# Design review: a minibinder against a copper-binding protein

## The starting design and how it sits

The starting design is a helical minibinder of 68 residues, and its target is a copper-binding protein from Pseudomonadota. Every structure and binding effect here is computed, not measured.

Target sequence: MRLVHRGAFAVFTLCSLLATGAAAHHSTAEFDYSKQVTIKGKVKEVQWTNPHSYIQLLVDGEDGKQVQWSVEIGSPSININMGWKKNSVKPGDEVTMLLSPARSGKPYGTLRVLTFPDGRELKGVAAQVGARPAPGR

Starting binder sequence: NLKELKKEFFKVVMKKNKEGNIEIEELLEQVMDSPKITEEQLKELIKKFKEEGPKAGLEAFKEVMASQ

Predicted starting complex, target first:
């Protein structure tokens, strides 16, 4: 962009505007979709809520302590369209999750795939986000 | 009806977002859970996604949201 150099102040302000872009721009920075992490644990709670549902998973951490992961899935409407039912996952279930973790480093993530011990899978709406192999066609 | 149109929209968007664009996934969530979206708006979004692809669909969505 060509701006008159009427002082650093004007250039600084315009850079801020450029960073915000289109009106529908959202911060998509909460989860690092370039990463995939596998965790395994026991379901503590399923929160079937709007605008997002959550699964609270107890995972055995380093040092023998359990860490609670808060794993985001879609809204109920989204999850139903992905093939979920409200009771597809229940407290006490043992599951393996492939997720994209929070950039914060906290034990938060957005679900890609949930796998039961018998091999059945449930996919989150985020399963395909950034997951495709690089280019080609 | 609106419920059936939302099912069609979901299916179309998931098929068209093979590259996994996060903005399109977020749009899908907003549309599916919107109390304000009309059948007419949804039909236009479906048409844009089907006929013109995911970038045009995203632009049409942004225009719908900006008009509210």

From the binder's first helix, Phe10 rests against target Ile78, Asn81 and Met82, while Met14 lies on target Met82 and Val125. The backbones of Met14 and loop residue Asn17 hydrogen-bond to target Gln128, and binder Gly20 pairs backbone to backbone with target Gly130.

On the binder's second helix, Ile22 meets target Thr28, Tyr33 and Val129, and Glu25 lies across target Val125 and Val129. Binder Leu28, Glu29 and Met32 gather around target Ile78. Glu29 also hydrogen-bonds to target His52, as binder Asp33 does to target Ser75.

Each step makes a binder substitution in the working design, meaning the best variant so far, and is judged against it.

## The face along target Met82, Ile78 and Ser75

Step 1. With M14A, predicted binding weakens sharply. Methionine reaches from the first helix to target Met82 and Val125, whereas the alanine variant has no reliable placement on the target. Alanine could still make the backbone bond to target Gln128, so lost nonpolar packing is the likelier cause.

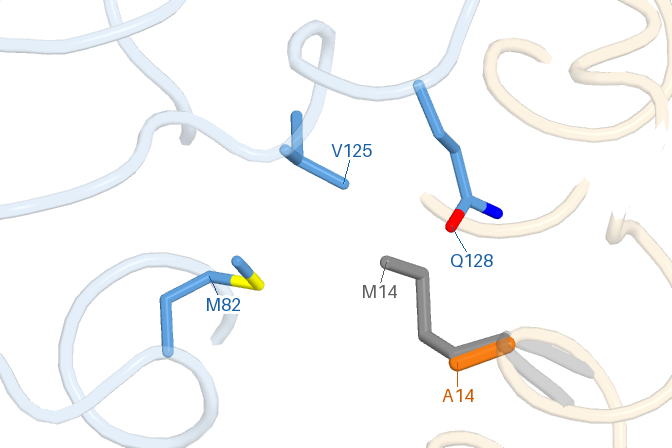
M14A overlaid on the starting pose, with the old side chain gray, the new one orange, and target Met82, Val125 and Gln128 blue. In every panel, a dashed line is a polar contact in that particular model; the text goes by what most predictions agree on, which may be fewer bonds.

Step 2. L28R is likely a major setback. Leucine sits against target Ile78, and with arginine no convincing complex emerges. A long, charged side chain probably fits poorly against this hydrocarbon surface, which cannot replace the water it would shed.

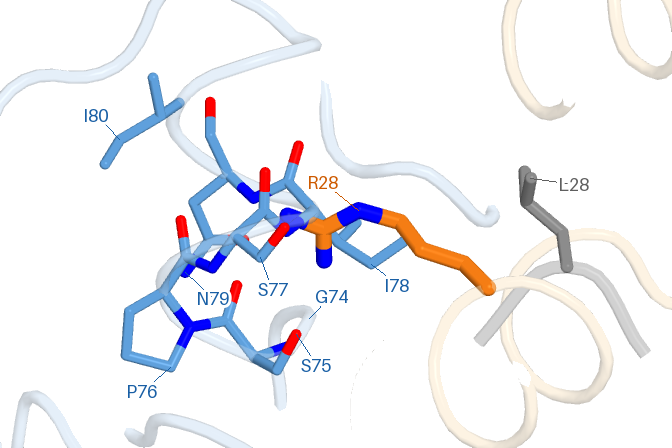
L28R overlaid on the starting pose, beside the target stretch from Gly74 to Ile80.

Step 3. One would expect the D33S variant to bind far more weakly than the working design. Aspartate hydrogen-bonds to target Ser75, while the variant with the shorter, neutral serine cannot be placed with confidence. That bond alone does not clearly explain so large a drop. The starting design remains the working design.

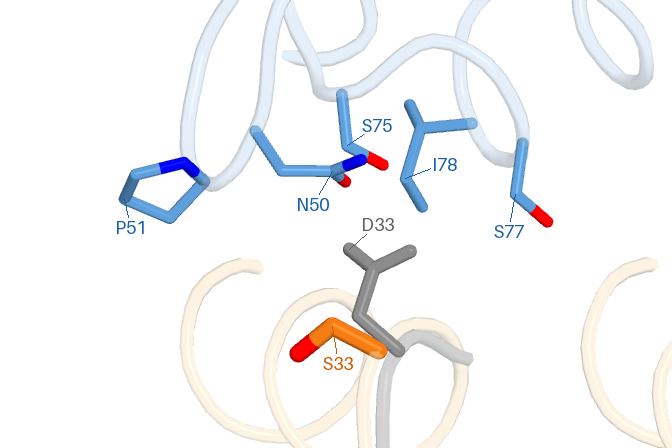
D33S overlaid on the starting pose, near target Asn50, Ser75 and Ser77.

## The patch around target Val125, Gln128 and Val129

Step 4. Against the target, the E25L variant is predicted to perform better than the working design. Glutamate holds a charge against target Val125 and Val129, while leucine only grazes those valines and Gln128. Binder Met14 also shifts its packing from target Val125 to Gln128. Since the new contact is light, the benefit may come from removing a carboxylate from a nonpolar patch. E25L is carried forward.

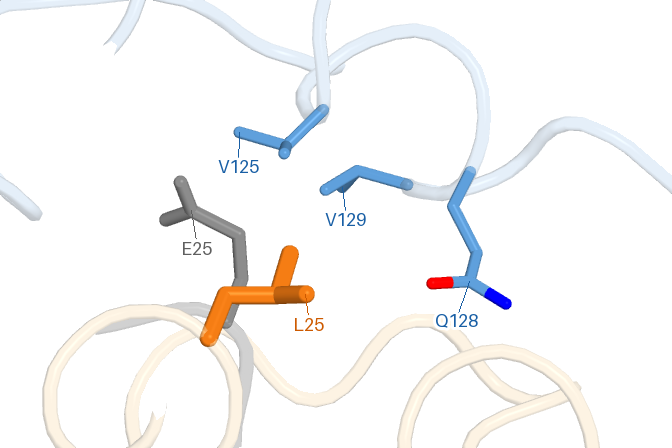
E25L beside target Val125, Gln128 and Val129.

Step 5. The M14A variant, now made alongside Leu25, is expected to lose much of its affinity. Here methionine leans on target Met82 and Gln128, and shortening it again leaves no dependable bound arrangement. Leu25 apparently cannot make up for the missing side chain, and Met14 stays.

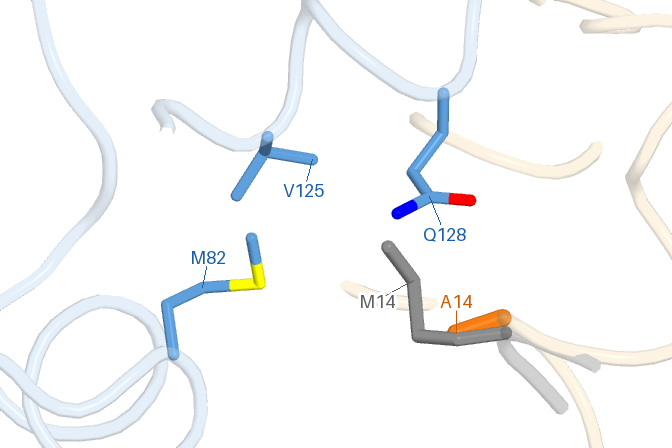
M14A with target Met82, Val125 and Gln128.

Step 6. For L25F, computed affinity improves over the working design. Where leucine only brushes target Val125, Gln128 and Val129, phenylalanine packs against them, and binder Met14 returns from target Gln128 to Val125. The larger ring plausibly fills space that leucine leaves open while keeping the patch uncharged. Phe25 enters the working design.

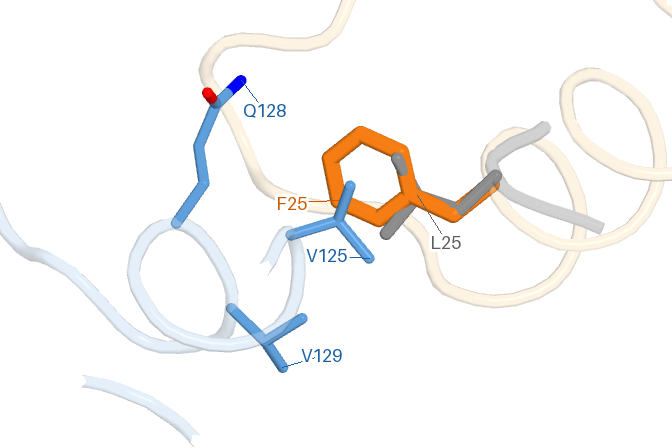
L25F facing target Val125, Gln128 and Val129.

## Around target Ile78 and out to the fourth helix

Step 7. With M32T, modelled binding falls steeply. Methionine touches target Ile78. Threonine keeps that contact and adds target Ser77, to which binder Asp33 also gains a hydrogen bond, so the contacts do not explain the loss. One possibility is that threonine, short and branched near the backbone, suits the second helix less well.

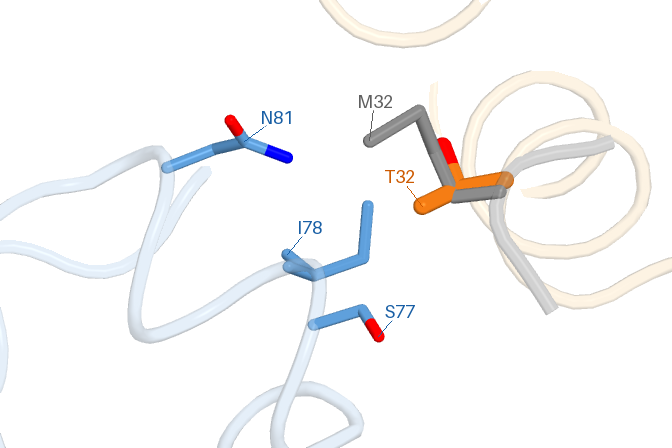
M32T next to target Ser77, Ile78 and Asn81.

Step 8. F10I is likely a severe setback. The phenyl ring on the first helix spans target Ile78, Asn81 and Met82, but the isoleucine variant finds no well-defined position. Both residues are hydrophobic, which suggests that the ring's reach and flat shape matter too.

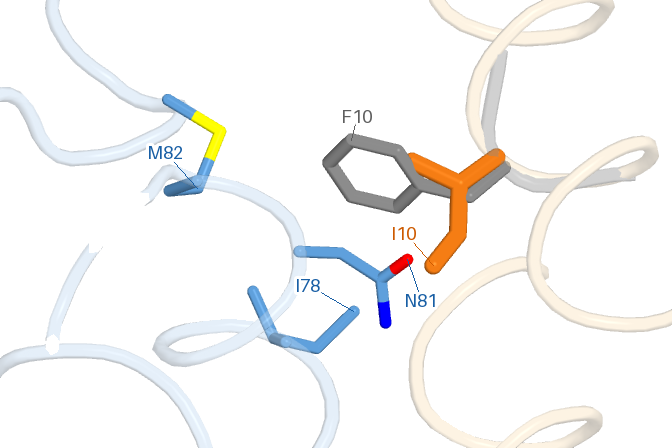
F10I overlaid on the working design's pose, with target Ile78, Asn81 and Met82.

Step 9. One would expect the A66K variant to bind about as tightly as the working design. Neither residue makes a lasting target contact from this spot on the fourth helix. A hydrogen bond appears elsewhere, between binder Glu26 and target Ser27, without evident benefit. Ala66 is retained.

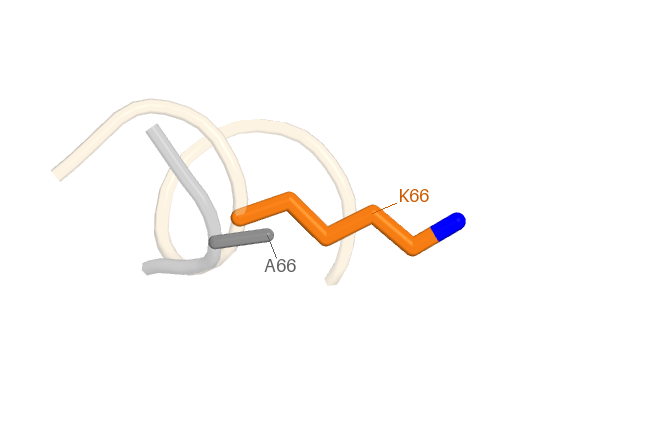
A66K, with no target residue close enough to draw.

Step 10. The F10Y variant performs far worse than the working design in the predictions. Tyrosine keeps the ring that lies on target Ile78, Asn81 and Met82, yet gives no trustworthy complex. Its added hydroxyl may crowd the site or be buried without a hydrogen-bond partner.

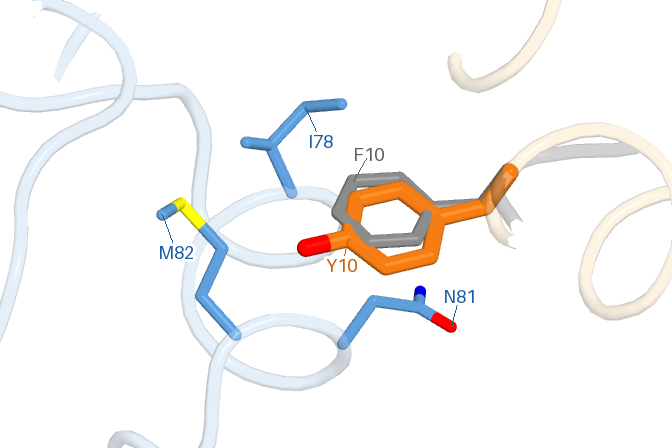
F10Y beside target Ile78, Asn81 and Met82.

## The polar rim and the binder's outlying positions

Step 11. The D33G variant is expected to keep the affinity of the working design. The hydrogen bond to target Ser75 disappears, glycine makes no steady contact, and binder Glu29 picks up packing against target Gly74. The bond therefore looks dispensable here. Why serine fares so much worse is unresolved, though it is tested in a design without Phe25. Asp33 stays.

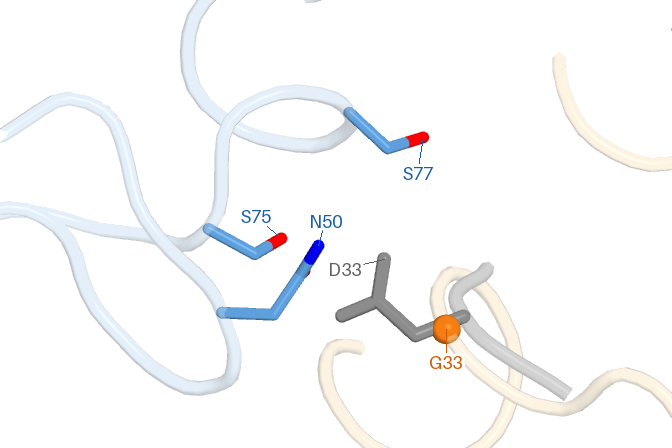
D33G near target Asn50, Ser75 and Ser77.

Step 12. For N21E, predicted affinity is essentially retained. This position, in the loop before the second helix, has no persistent target contact as either asparagine or glutamate. The new charge probably stays in solvent, and the substitution is not adopted.

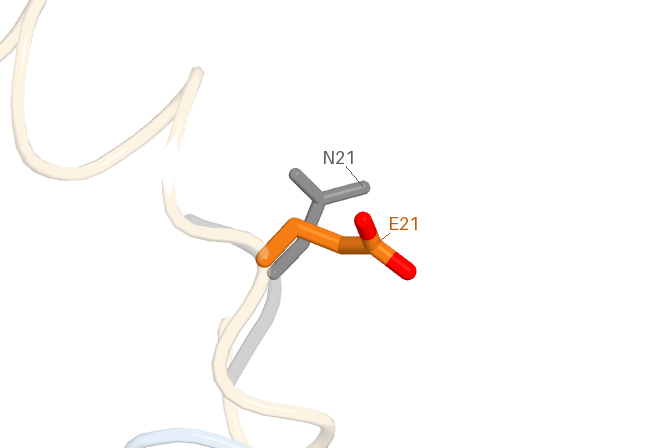
N21E, with no target residue within drawing range.

Step 13. With F61M, predicted binding improves greatly. Neither phenylalanine nor methionine steadily touches the target from this fourth-helix position, so direct contacts offer no explanation. A flexible methionine might let the binder's helices settle into a more suitable arrangement, but that is conjecture. Met61 joins Phe25 in the working design.

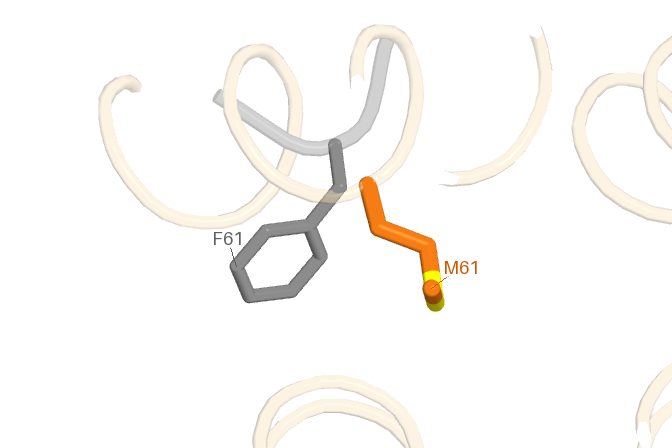
F61M, with no target residue near enough to be shown.

Step 14. E29G is likely a setback. In the working design, glutamate hydrogen-bonds to target His52 and the backbone of Ser75, and lies against Ser75 and Ile78. Glycine only skims Ile78, and binder Met32 loses its own hold on that residue. New bonds from binder Glu26 to target His52 and from binder Asp33 to target Ser77 seem not to compensate. Glycine may also loosen the helix.

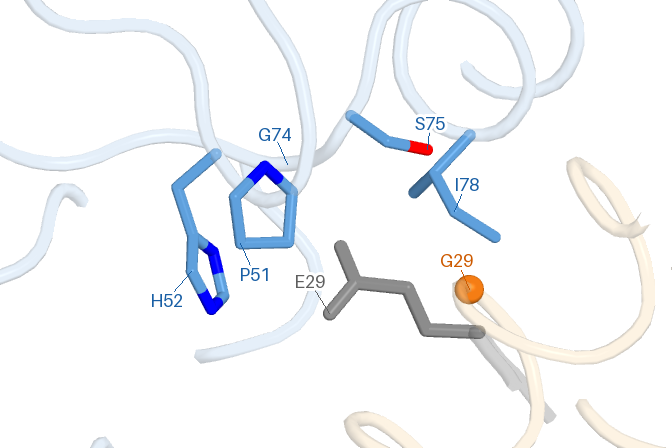
E29G among target His52, Ser75 and Ile78.

Step 15. One would expect the K7T variant to bind roughly as well as the working design. Lysine and threonine alike make only glancing contact with target Asn81 from the first helix, so little seems to depend on this side chain's length or charge. Lys7 remains.

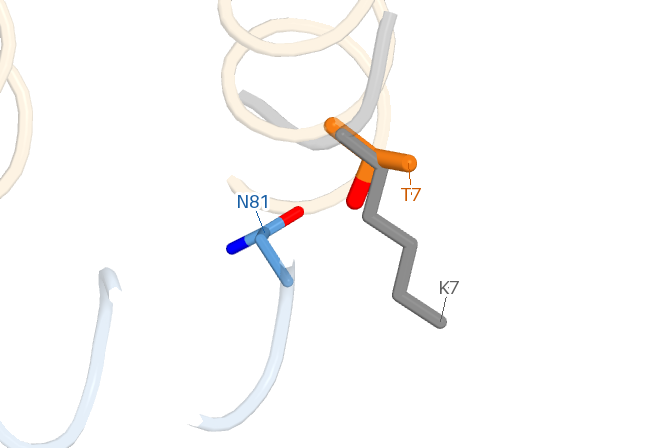
K7T alongside target Asn81.

Step 16. Against the target, the E26K variant is modelled on par with the working design. Glutamate by now hydrogen-bonds to target Ser27, and lysine bonds to that residue's backbone. Tolerance of a charge reversal suggests an exposed edge with no strong electrostatic preference. Glu26 is kept.

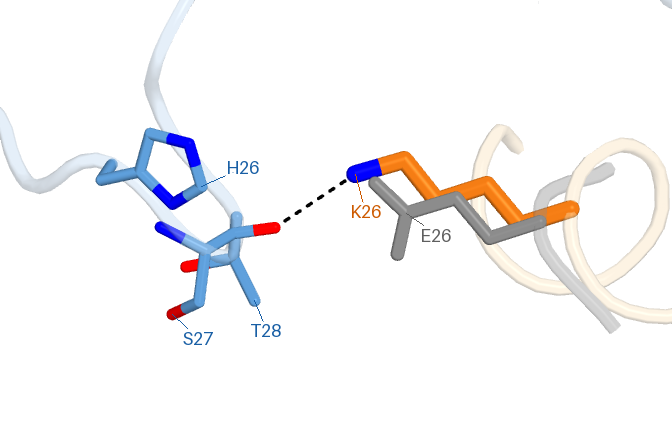
E26K by target His26, Ser27 and Thr28.

## The first helix against target Met82

Step 17. The M14R variant is predicted to lose affinity. Arginine preserves the packing on target Met82 and the backbone bond to Gln128, and adds another hydrogen bond to Gln128, but it gives up target Val125. Its long aliphatic stem may partly stand in for methionine, which would fit a milder loss than with alanine. Its charged tip is probably a poor match for the valine.

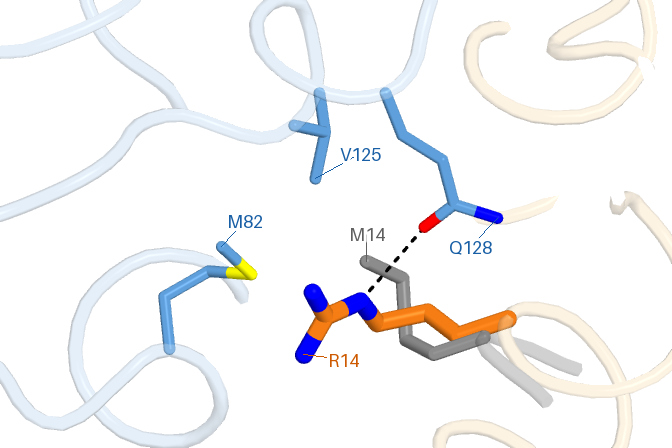
M14R against target Met82, Val125 and Gln128.

Step 18. For F10G, computed affinity is greatly diminished. Glycine removes the whole side chain that covers target Ile78, Asn81 and Met82, and no credible binding mode remains. Together with the isoleucine and tyrosine results, this points to a site that closely fits an unsubstituted phenyl ring.

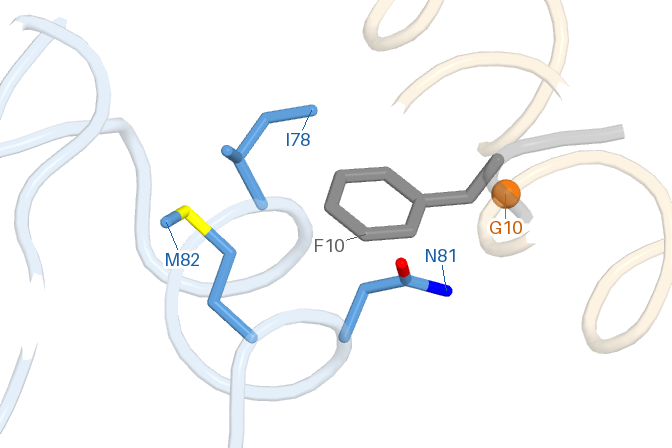
F10G overlaid on the working design's pose, near target Ile78, Asn81 and Met82.

## The interface as a whole

The best design in the series is E25F+F61M relative to the start. It is predicted to bind far better than the starting design, and its interface is modelled with confidence.

Final binder sequence: NLKELKKEFFKVVMKKNKEGNIEIFELLEQVMDSPKITEEQLKELIKKFKEEGPKAGLEAMKEVMASQ

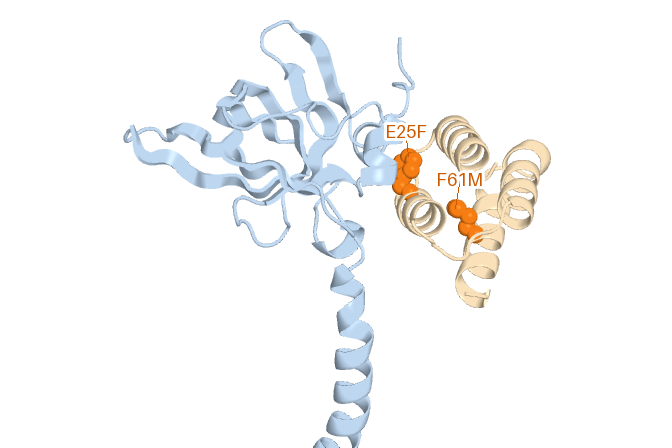
The whole final complex, with the target pale blue, the binder pale orange and the substituted side chains Phe25 and Met61 as orange spheres.

The predictions favor a binder that covers two largely nonpolar areas of the target. Around target Ile78 and Met82, they favor binder Phe10, Leu28 and Met32. Around target Val125 and Val129, they favor a large hydrophobic residue at binder position 25, with phenylalanine ahead of leucine and leucine ahead of glutamate. The long, uncharged Met14 bridges the two areas, and Glu29 supplies a polar anchor to target His52 and Ser75. Away from the interface, methionine is preferred to phenylalanine at position 61.

Binder positions 7, 21, 26 and 66 each tolerate the substitution tried, while position 33 gives mixed results and deserves caution. The predictions argue against replacing Phe10, even with tyrosine, against shortening Met14, Glu29 or Met32, and against placing a charge at positions 14, 25 or 28.